The target is a beta-lactamase-inhibitor-like PepSY-like domain-containing protein from Hymenobacter.

Target sequence: MKTLFLLGAALLLAGSSQAQLITPDQVSPLAFVALQQHYPHATKVQWKKTQGLYQASFTQGPAQQSVRFTENGDVEATGAPLTIGALPASVRHTLAAHYPSRKVCQAAKYVNARTEAITYEAATCESNVSRTLVFTADGRKQHRAGRK

Starting binder sequence: SEELLHMAFSLFAEFLLSMMRSMGFSDEEILAILKDPEFQRLFRKMMRALREVVRSAESGGHPPGGTEEEAKEVLEDFADFQEFLRRRRRRRRQ

This is the structural model for those sequences.
């Protein structure tokens, strides 16, 4: 799939619309330190990079949480997982009407740190490729915020 | 394991932050250091070396190349980081 393009072209990987699992040493030092300062008790931390954002997903106490950091360590958004049924009805309607071939296995709610705008994300069950659709609370499909 | 690696990295990052504070760097100065490309290269080098130590320990301890060589690499990378910080501290006093 993407491995045909040598890993020496890391800039090309950064241009992908897919979120990529990364190891802690591939995270911006500012983002890594920001997580440590904001969530010092985080466990089971997993990092992803997509569209210039560093997302940490982790457990803190009984709760699972996610935070998206800029390369400079600023919090762009915070999030938490949802069950599929907890997505707004408008979002579920759009999924059924416009994305009927997409099986959704994971959902999440994100809050933008600056505007407090709420978005909902639905991730597919595909074993080889994780694709995430992003919606406003009224069910409108949206582009990922990190590039715009 | 990923949990052990992340825990080791988190402890190391907290150690570095604590050391910078103990050397008298303010929060603003620490943010500037974190943004410095030389710091970022040194940090990534130290993190890669720490990963090799953790991986070696998890595999039962005596891969080709040896843990002595890995430990030496960690110490050398840390010495480079200490020199970077001393240079920044000297600029404060000038």
């Amino acid at each position: 799939m993407k491995t045909l393009f040598l890993l020496g072209a890391a800039l090309l990987l950064a241009g992908s619309s897919q979120a990529q699992l990364i190891t802690p040493d591939q995270v911006s030092p500012l983002a890594f330190v920001a997580l440590q300062q904001h969530y010092p008790h985080a466990t089971k931390v997993q990092w992803k990079k997509t569209q210039g954002l560093y997302q940490a997903s982790f457990t803190q106490g009984p709760a699972q949480q996610s935070v998206r950091f800029t390369e400079n360590g600023d919090v762009e958004a915070t999030g938490a997982p949802l069950t599929i049924g907890a997505l707004p009805a408008s979002v579920r309607h759009t999924l059924a009407a416009h994305y009927p071939s997409r099986k959704v296995c994971q959902a999440a709610k994100y809050v933008n740190a600056r505007t407090e705008a709420i978005t909902y994300e639905a991730a597919t069950c595909e074993s080889n490729v994780s694709r995430t659709l992003v919606f406003t609370a009224d069910g409108r499909k949206q582009h990922r915020a990190g590039r715009k | 394991s990923e949990e052990l690696l992340h825990m080791a990295f988190s402890l190391f990052a907290e150690f570095l932050l604590s050391m910078m504070r103990s050397m008298g760097f303010s929060d603003e100065e620490i943010l500037a250091i974190l943004k410095d490309p030389e710091f970022q290269r040194l940090f990534r080098k130290m993190m890669r070396a720490l990963r090799e130590v953790v991986r070696s320990a998890e595999s039962g301890g005596h891969p080709p190349g040896g843990t002595e060589e890995e430990a030496k690499e960690v110490l050398e990378d840390f010495a480079d980081f200490q020199e970077f910080l001393r240079r920044r501290r000297r600029r404060r006093r000038q």

All structures and binding outcomes here are computed predictions, and none has been measured.

## Mutant 1: position 9

Phe9→Glu is predicted to make the binder looser than the working design, at this point the starting sequence. Phe9, on the binder's first helix, packs against the target's Pro24, Asp25 and Phe32, whereas the mutant has no reliable placement on the target. A carboxylate probably suits this spot poorly, lying against nonpolar rings and beside another acid.

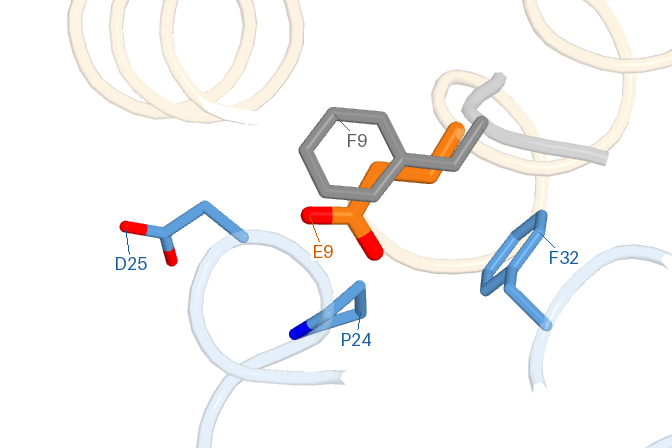
Phe9→Glu beside target Pro24, Asp25 and Phe32, with the old side chain gray, the new one orange and the target's residues blue. Only one of the repeated predictions is pictured each time, with dashes for its possible hydrogen bonds; the text counts only contacts that most of the models share.

## Mutant 2: positions 17, 34 and 51

Together, Leu17→Asp, Leu34→Ser and Arg51→Ala appear detrimental to predicted binding. Leu17 on the first helix and Leu34 on the second cover target Val33, and Leu34 also meets Leu30. Arg51, on the third helix, hydrogen-bonds to target Thr23 and forms a salt bridge with Asp25. The mutant gives up both nonpolar surface and a pairing of charges, so its failure to dock convincingly cannot be assigned to one edit.

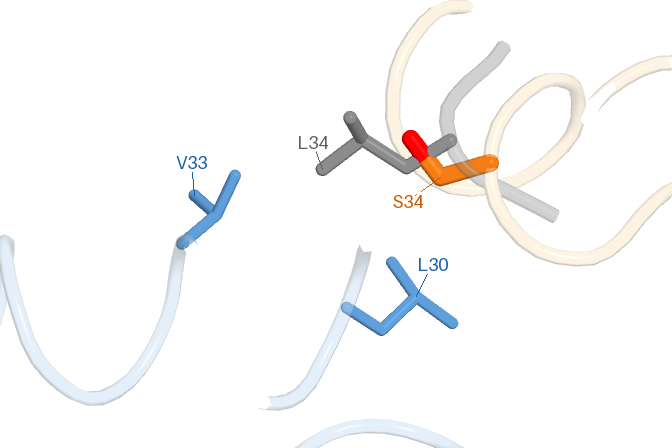
Leu34→Ser beside target Leu30 and Val33.

## Mutant 3: positions 21, 40 and 44

With Arg21→Leu, Gln40→Trp and Arg44→His, modelled engagement with the target likely fades. In the working design, Arg21 only grazes target Gln37, Gln40 rests on Pro29, and Arg44 hydrogen-bonds to the backbone of Asp25 and Val27. The mutant's binding position is uncertain. Histidine may be too short to reach that backbone, or tryptophan too bulky beside the proline, but these possibilities are not separated.

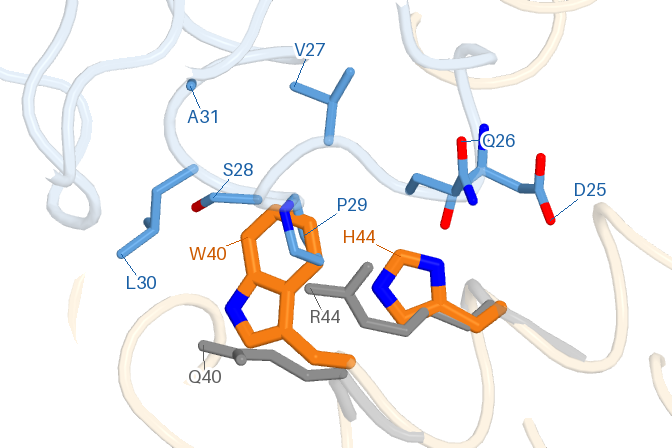
Arg44→His and Gln40→Trp near target Asp25, Val27 and Pro29, with the mutant laid onto the earlier design's pose.

## Mutant 4: position 10

Ser10→Arg probably leaves the binder holding the target about as tightly in the model. Serine hydrogen-bonds to target Gln36, while the longer arginine lies against Phe32 and bonds to the backbone of Ala42. The binder shifts: its first helix gains contacts with target Pro24, Gln36 and Trp47, and its third loses contacts with Asp25, Val27 and Pro29. Gains and losses seem to cancel, and Ser10 stays.

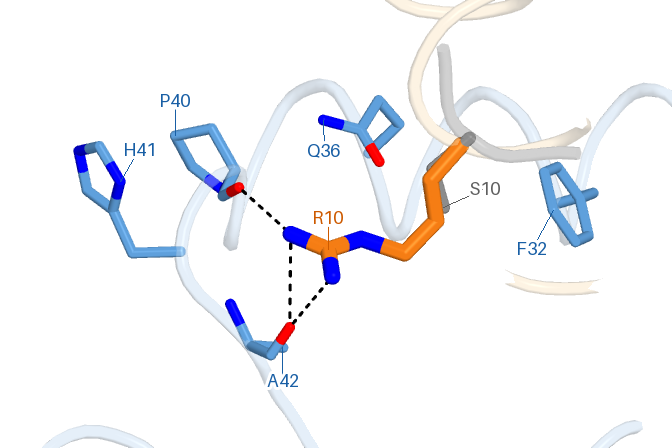
Ser10→Arg near target Phe32, Gln36 and Ala42.

## Mutant 5: position 35

Once Lys35→Trp is in the sequence, affinity is expected to be lower. Lys35, on the second helix, packs against target Leu30, as a lysine can by using its hydrocarbon stem while its charged tip stays in water. Tryptophan yields no dependable complex, suggesting that a larger nonpolar surface does not replace this slender, flexible cation.

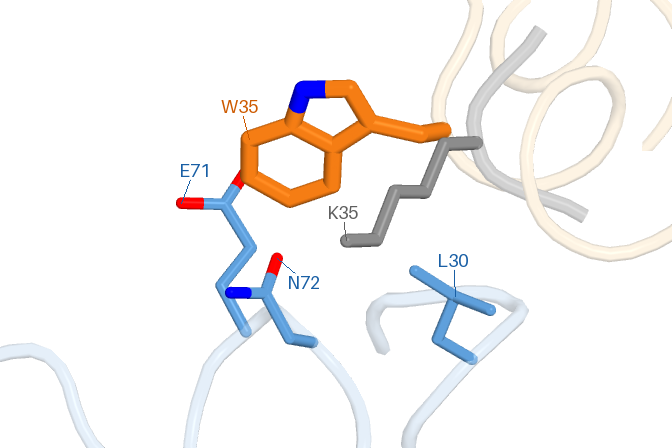
Lys35→Trp near target Leu30, Glu71 and Asn72.

## Mutant 6: position 3

Glu3→Gln likely leaves the binder neither tighter nor looser than the working design, by prediction. Glu3, near the start of the first helix, lies against Lys44 in a target loop, and glutamine makes only glancing contact there. Since removing the charge matters so little, this pairing appears peripheral. Glu3 is retained.

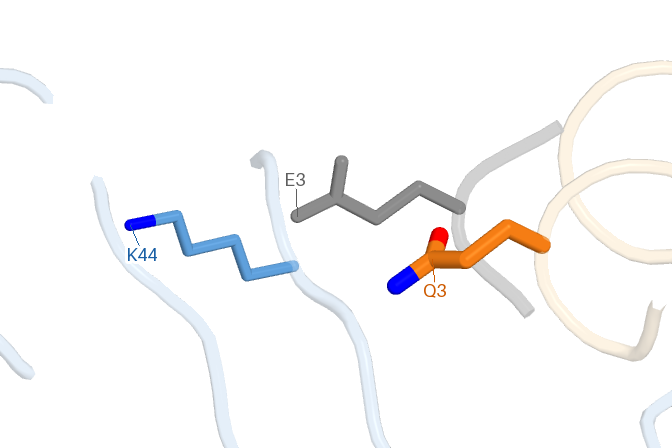
Glu3→Gln beside target Lys44.

## Mutant 7: position 39

Phe39→Tyr appears detrimental to computed binding. Phe39, on the third helix, only brushes target Pro29, yet adding a hydroxyl leaves the binder without a well-defined bound position. So slight a contact does not explain the result.

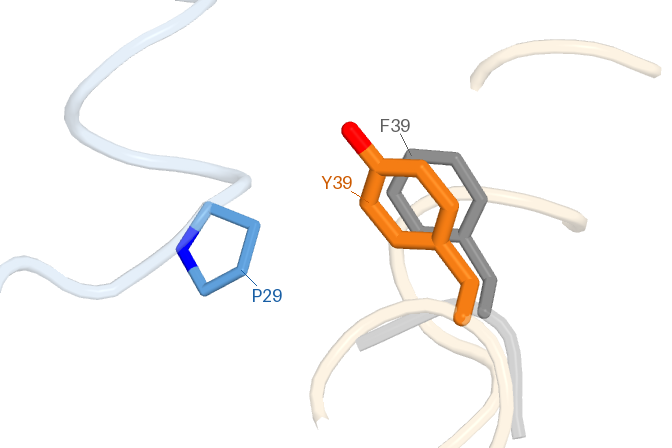
Phe39→Tyr beside target Pro29.

## Mutant 8: position 35

The Lys35→Ile mutant's predicted engagement with the target likely weakens. Isoleucine might seem a natural partner for target Leu30, but lysine's packing there gives way to an unresolved binding arrangement. Both a branched and an aromatic hydrophobe fare worse at this position, so lysine's flexibility or charge may be what counts.

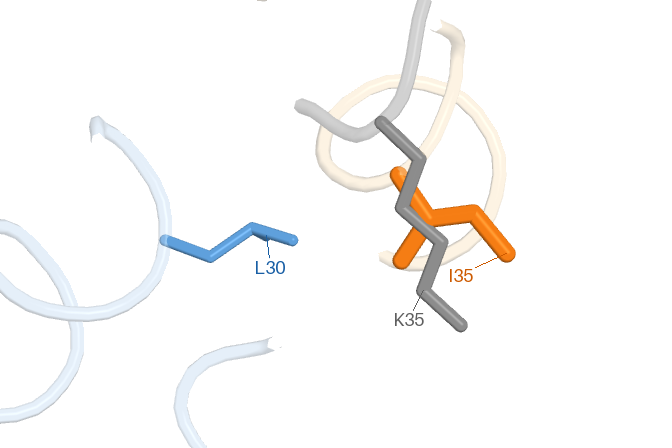
Lys35→Ile beside target Leu30.

## Mutant 9: positions 34, 44 and 48

Leu34→Ala, Arg44→Glu and Arg48→Val probably leave the modelled binder holding the target less tightly. The edits cut back the side chain covering target Leu30 and Val33, remove the donor to the backbone of Asp25 and Val27, and replace the arginine lying against Asp25. No trustworthy pose emerges. Trading positive charge for negative near an aspartate is a plausible cause, though the smaller residue at 34 could also be responsible.

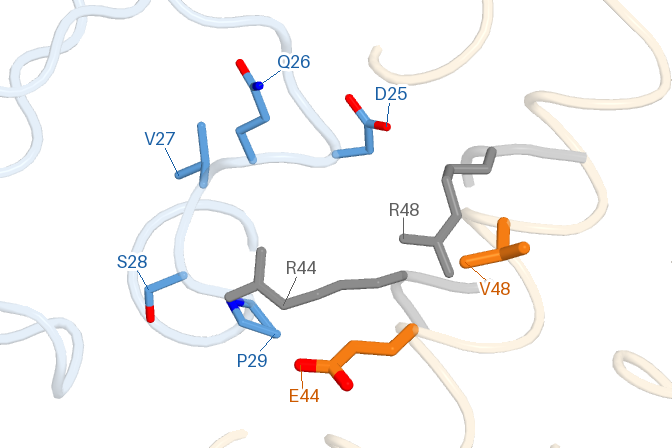
Arg44→Glu and Arg48→Val near target Asp25, Val27 and Pro29.

## Mutant 10: position 34

With Leu34→Ile in place, predicted affinity is lower. Leucine fits against Leu30 and Val33 on a target helix, and its isomer fails to settle on the target. Isoleucine is similarly hydrophobic but branches next to the backbone, so shape seems to matter here. This is consistent with the earlier mutants carrying serine or alanine at 34.

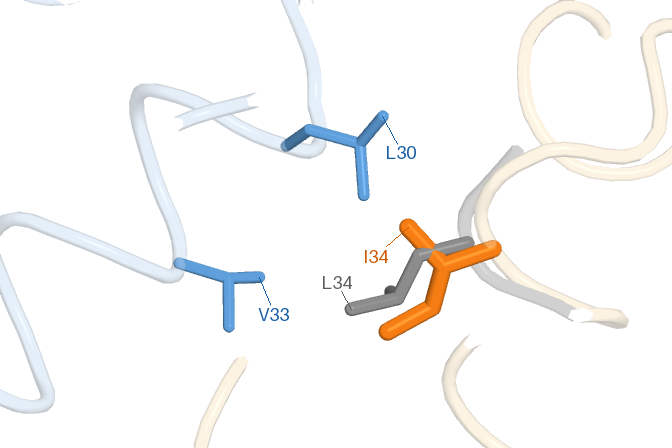
Leu34→Ile beside target Leu30 and Val33.

## Mutant 11: position 47

Met47→Ala is expected to make the binder neither tighter nor looser. Alanine at this third-helix position still touches target Asp25, as methionine does. Binder Arg51 gains packing on Asp25, while Arg44 loses its bond to the Val27 backbone. The long side chain seems dispensable, but removing it brings no advantage, and Met47 remains.

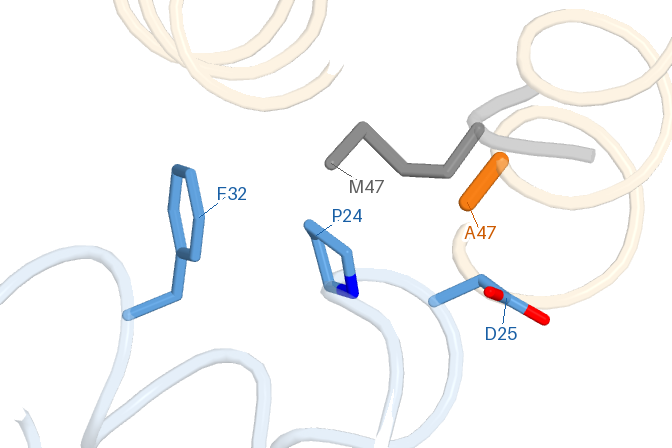
Met47→Ala near target Pro24, Asp25 and Phe32.

## Mutant 12: position 9

Phe9→Met appears beneficial to predicted binding. Methionine meets the same target residues as phenylalanine, namely Pro24, Asp25 and Phe32, and binder His6 now packs on Pro24 too. A flexible, unbranched chain may conform to this surface better than a rigid ring, while keeping the nonpolar character that glutamate lacks. This mutant becomes the working design.

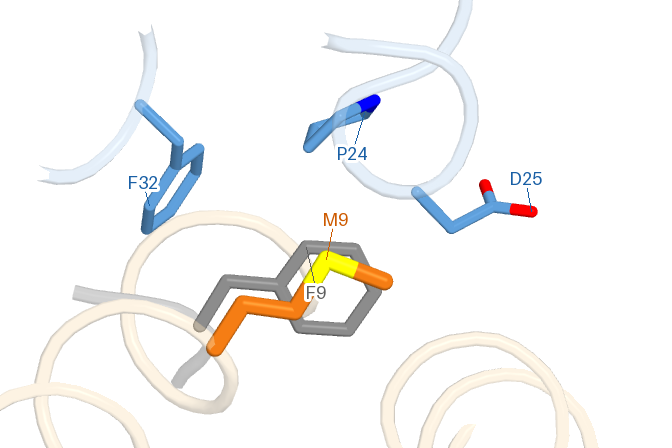
Phe9→Met beside target Pro24, Asp25 and Phe32.

## Mutant 13: position 9

The Met9→Trp mutant's engagement with the target likely fades in the prediction. Tryptophan keeps target Pro24 and Phe32 but exchanges Asp25 for Thr23. Binder Met47 picks up Pro24 and Phe32, while Ser10 and Glu14 lose hydrogen bonds to target Gln36. The large ring apparently fits only at the expense of polar contacts farther along the first helix.

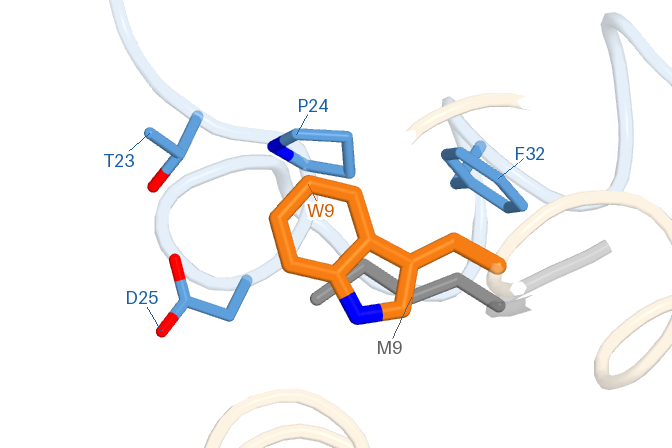
Met9→Trp near target Thr23, Pro24, Asp25 and Phe32.

## Mutant 14: position 6

His6→Gln probably leaves the binder gripping the target more tightly, as modelled. Histidine packs on target Pro24, Phe32 and Val45. Glutamine keeps Phe32 and Val45 and adds a hydrogen bond to Trp47, in a target strand. Elsewhere, binder Glu2 gains contact with Thr23 and Leu34 with Val33, although Ser10 loses a backbone hydrogen bond with Gln36. The flexible amide may be better placed than histidine's ring to bond with the strand, and Gln6 is carried forward.

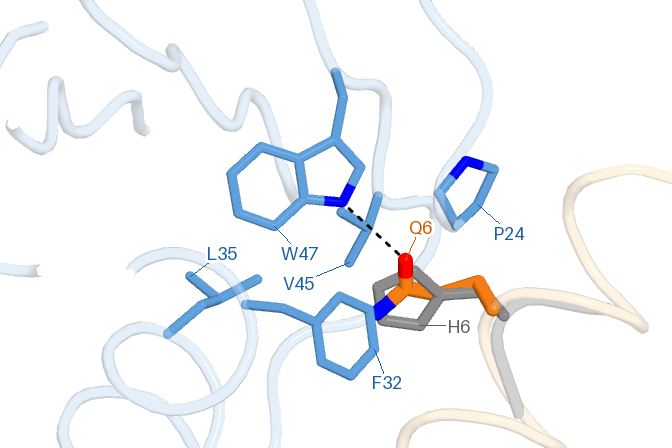
His6→Gln near target Pro24, Phe32, Val45 and Trp47.

## Mutant 15: position 13

Once Ala13→His is introduced, computed affinity is much lower. Alanine's methyl group sits directly against target Phe32, and with histidine there is no credible docked structure. The first helix probably approaches so closely here that a ring has no room. A small residue can thus be an important part of an interface.

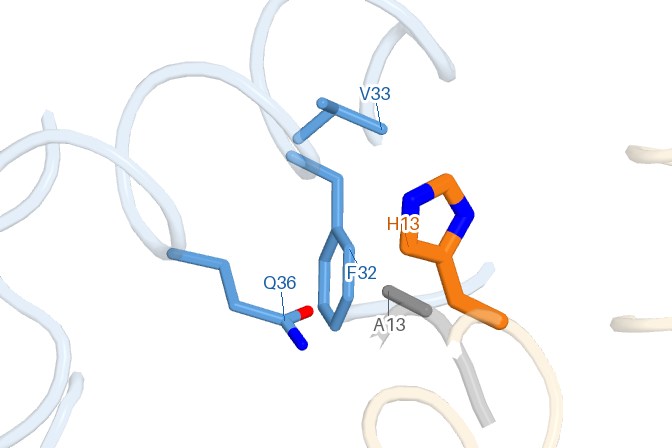
Ala13→His near target Phe32, Val33 and Gln36.

## Mutant 16: position 9

Met9→Val is predicted to make the binder far looser than the working design. Methionine spans target Pro24, Asp25 and Phe32, whereas the valine mutant cannot be placed with confidence. Valine is probably too short to fill the space, and its branching is less favorable in a helix. Taken together, the edits here suggest a need for nonpolar reach without excess bulk.

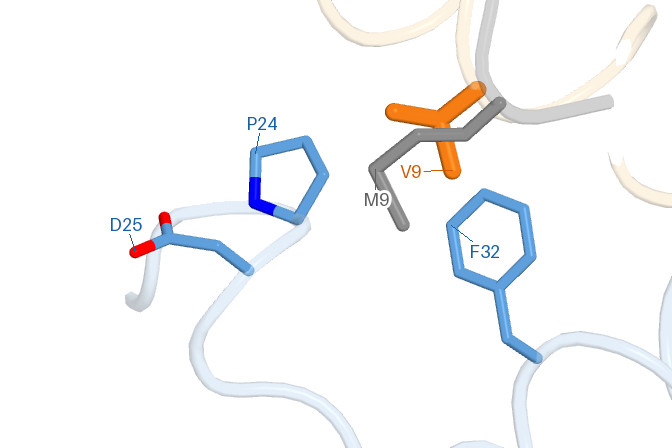
Met9→Val beside target Pro24, Asp25 and Phe32.

## Mutant 17: positions 2, 14 and 43

In combination, Glu2→Tyr, Glu14→Asp and Phe43→Tyr appear beneficial to modelled binding. Glu2 rests only on target Thr23, but tyrosine spreads across Leu21, Ile22, Thr23, Pro24 and Gln46, with hydrogen bonds to the backbone of Ile22 and Trp47. Asp14 hydrogen-bonds to target Gln36, which Glu14 scarcely reaches. Tyr43 keeps phenylalanine's contact with Pro29 but not with Val33.

Nearby, binder Phe39 settles onto Pro29 as Arg44 leaves it, and Ser10's bond with Gln36 becomes a backbone one. Tyr2 makes the most conspicuous change, but this mutant alone cannot apportion credit. All three edits enter the working design.

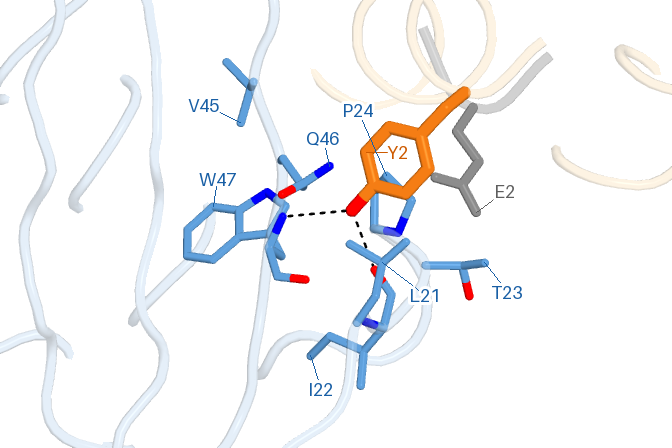
Glu2→Tyr among target Leu21, Ile22, Thr23, Pro24, Gln46 and Trp47.

## Mutant 18: position 2

The Tyr2→Asn mutant's computed engagement with the target likely diminishes. Asparagine touches only target Pro24, giving up the rest of tyrosine's packing and its backbone hydrogen bonds, and binder Gln6 loses contact with Pro24. This single edit supports a real contribution from Tyr2, whose long aromatic side chain seems able to bridge the target's loop and strand as a short amide cannot. Tyr2 is kept.

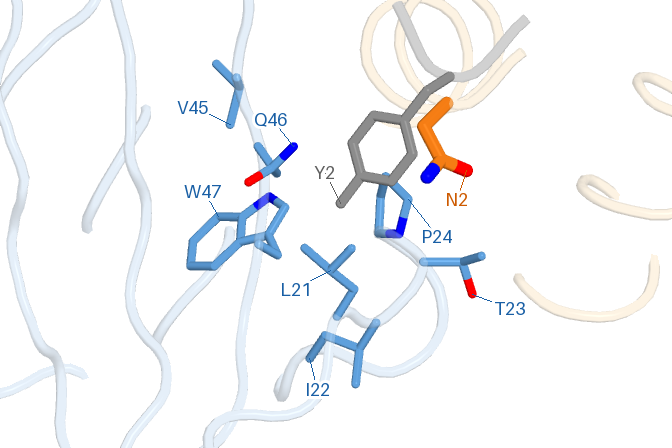
Tyr2→Asn among target Leu21, Ile22, Thr23, Pro24, Gln46 and Trp47.

## What the predictions favor

The best design overall is mutant 17, carrying Glu2→Tyr, His6→Gln, Phe9→Met, Glu14→Asp and Phe43→Tyr. Its interface is modelled with confidence, and it is predicted to bind far better than the starting design.

Final binder sequence: SYELLQMAMSLFADFLLSMMRSMGFSDEEILAILKDPEFQRLYRKMMRALREVVRSAESGGHPPGGTEEEAKEVLEDFADFQEFLRRRRRRRRQ

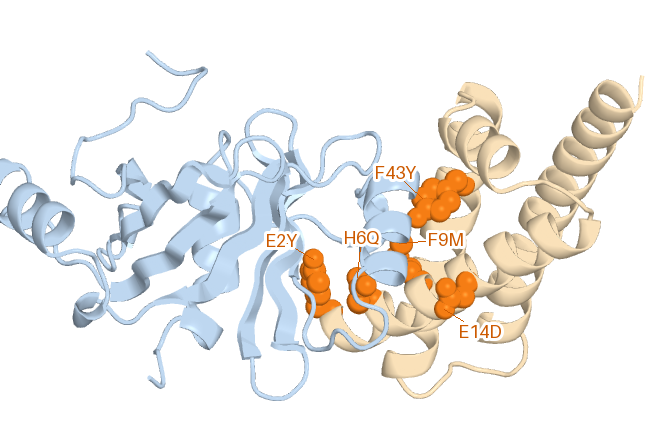
The whole final complex, with the target pale blue, the binder pale orange and the side chains that differ from the start as orange spheres.

The binder's first helix carries much of the interface. The predictions favor tyrosine at 2, reaching from the target's Leu21 loop to Trp47, and glutamine at 6, also bonding to Trp47. Position 9 prefers a long, flexible nonpolar chain against target Pro24 and Phe32, and position 13 a small one against Phe32. Ser10 and Asp14 offer polar partners for target Gln36, though neither is shown to be essential.

Around target Pro29, Leu30 and Val33, the predictions favor retaining Leu34, Lys35 and Phe39, with Leu17, Gln40 and Tyr43 completing the packing. Arg51 supplies a positive charge opposite target Asp25. Keeping it and the nearby arginines seems prudent, although they are changed only in combined edits. Positions 3, 10 and 47 each tolerate a substitution.

The changes to avoid are an acid, a short branched chain or an oversized ring at 9, bulk at 13, a short amide at 2, and hydrophobic replacements for Lys35. Even the close substitutions Leu34→Ile and Phe39→Tyr lower predicted affinity, so this target appears to reward a close match of shape and chemistry more than added hydrophobicity.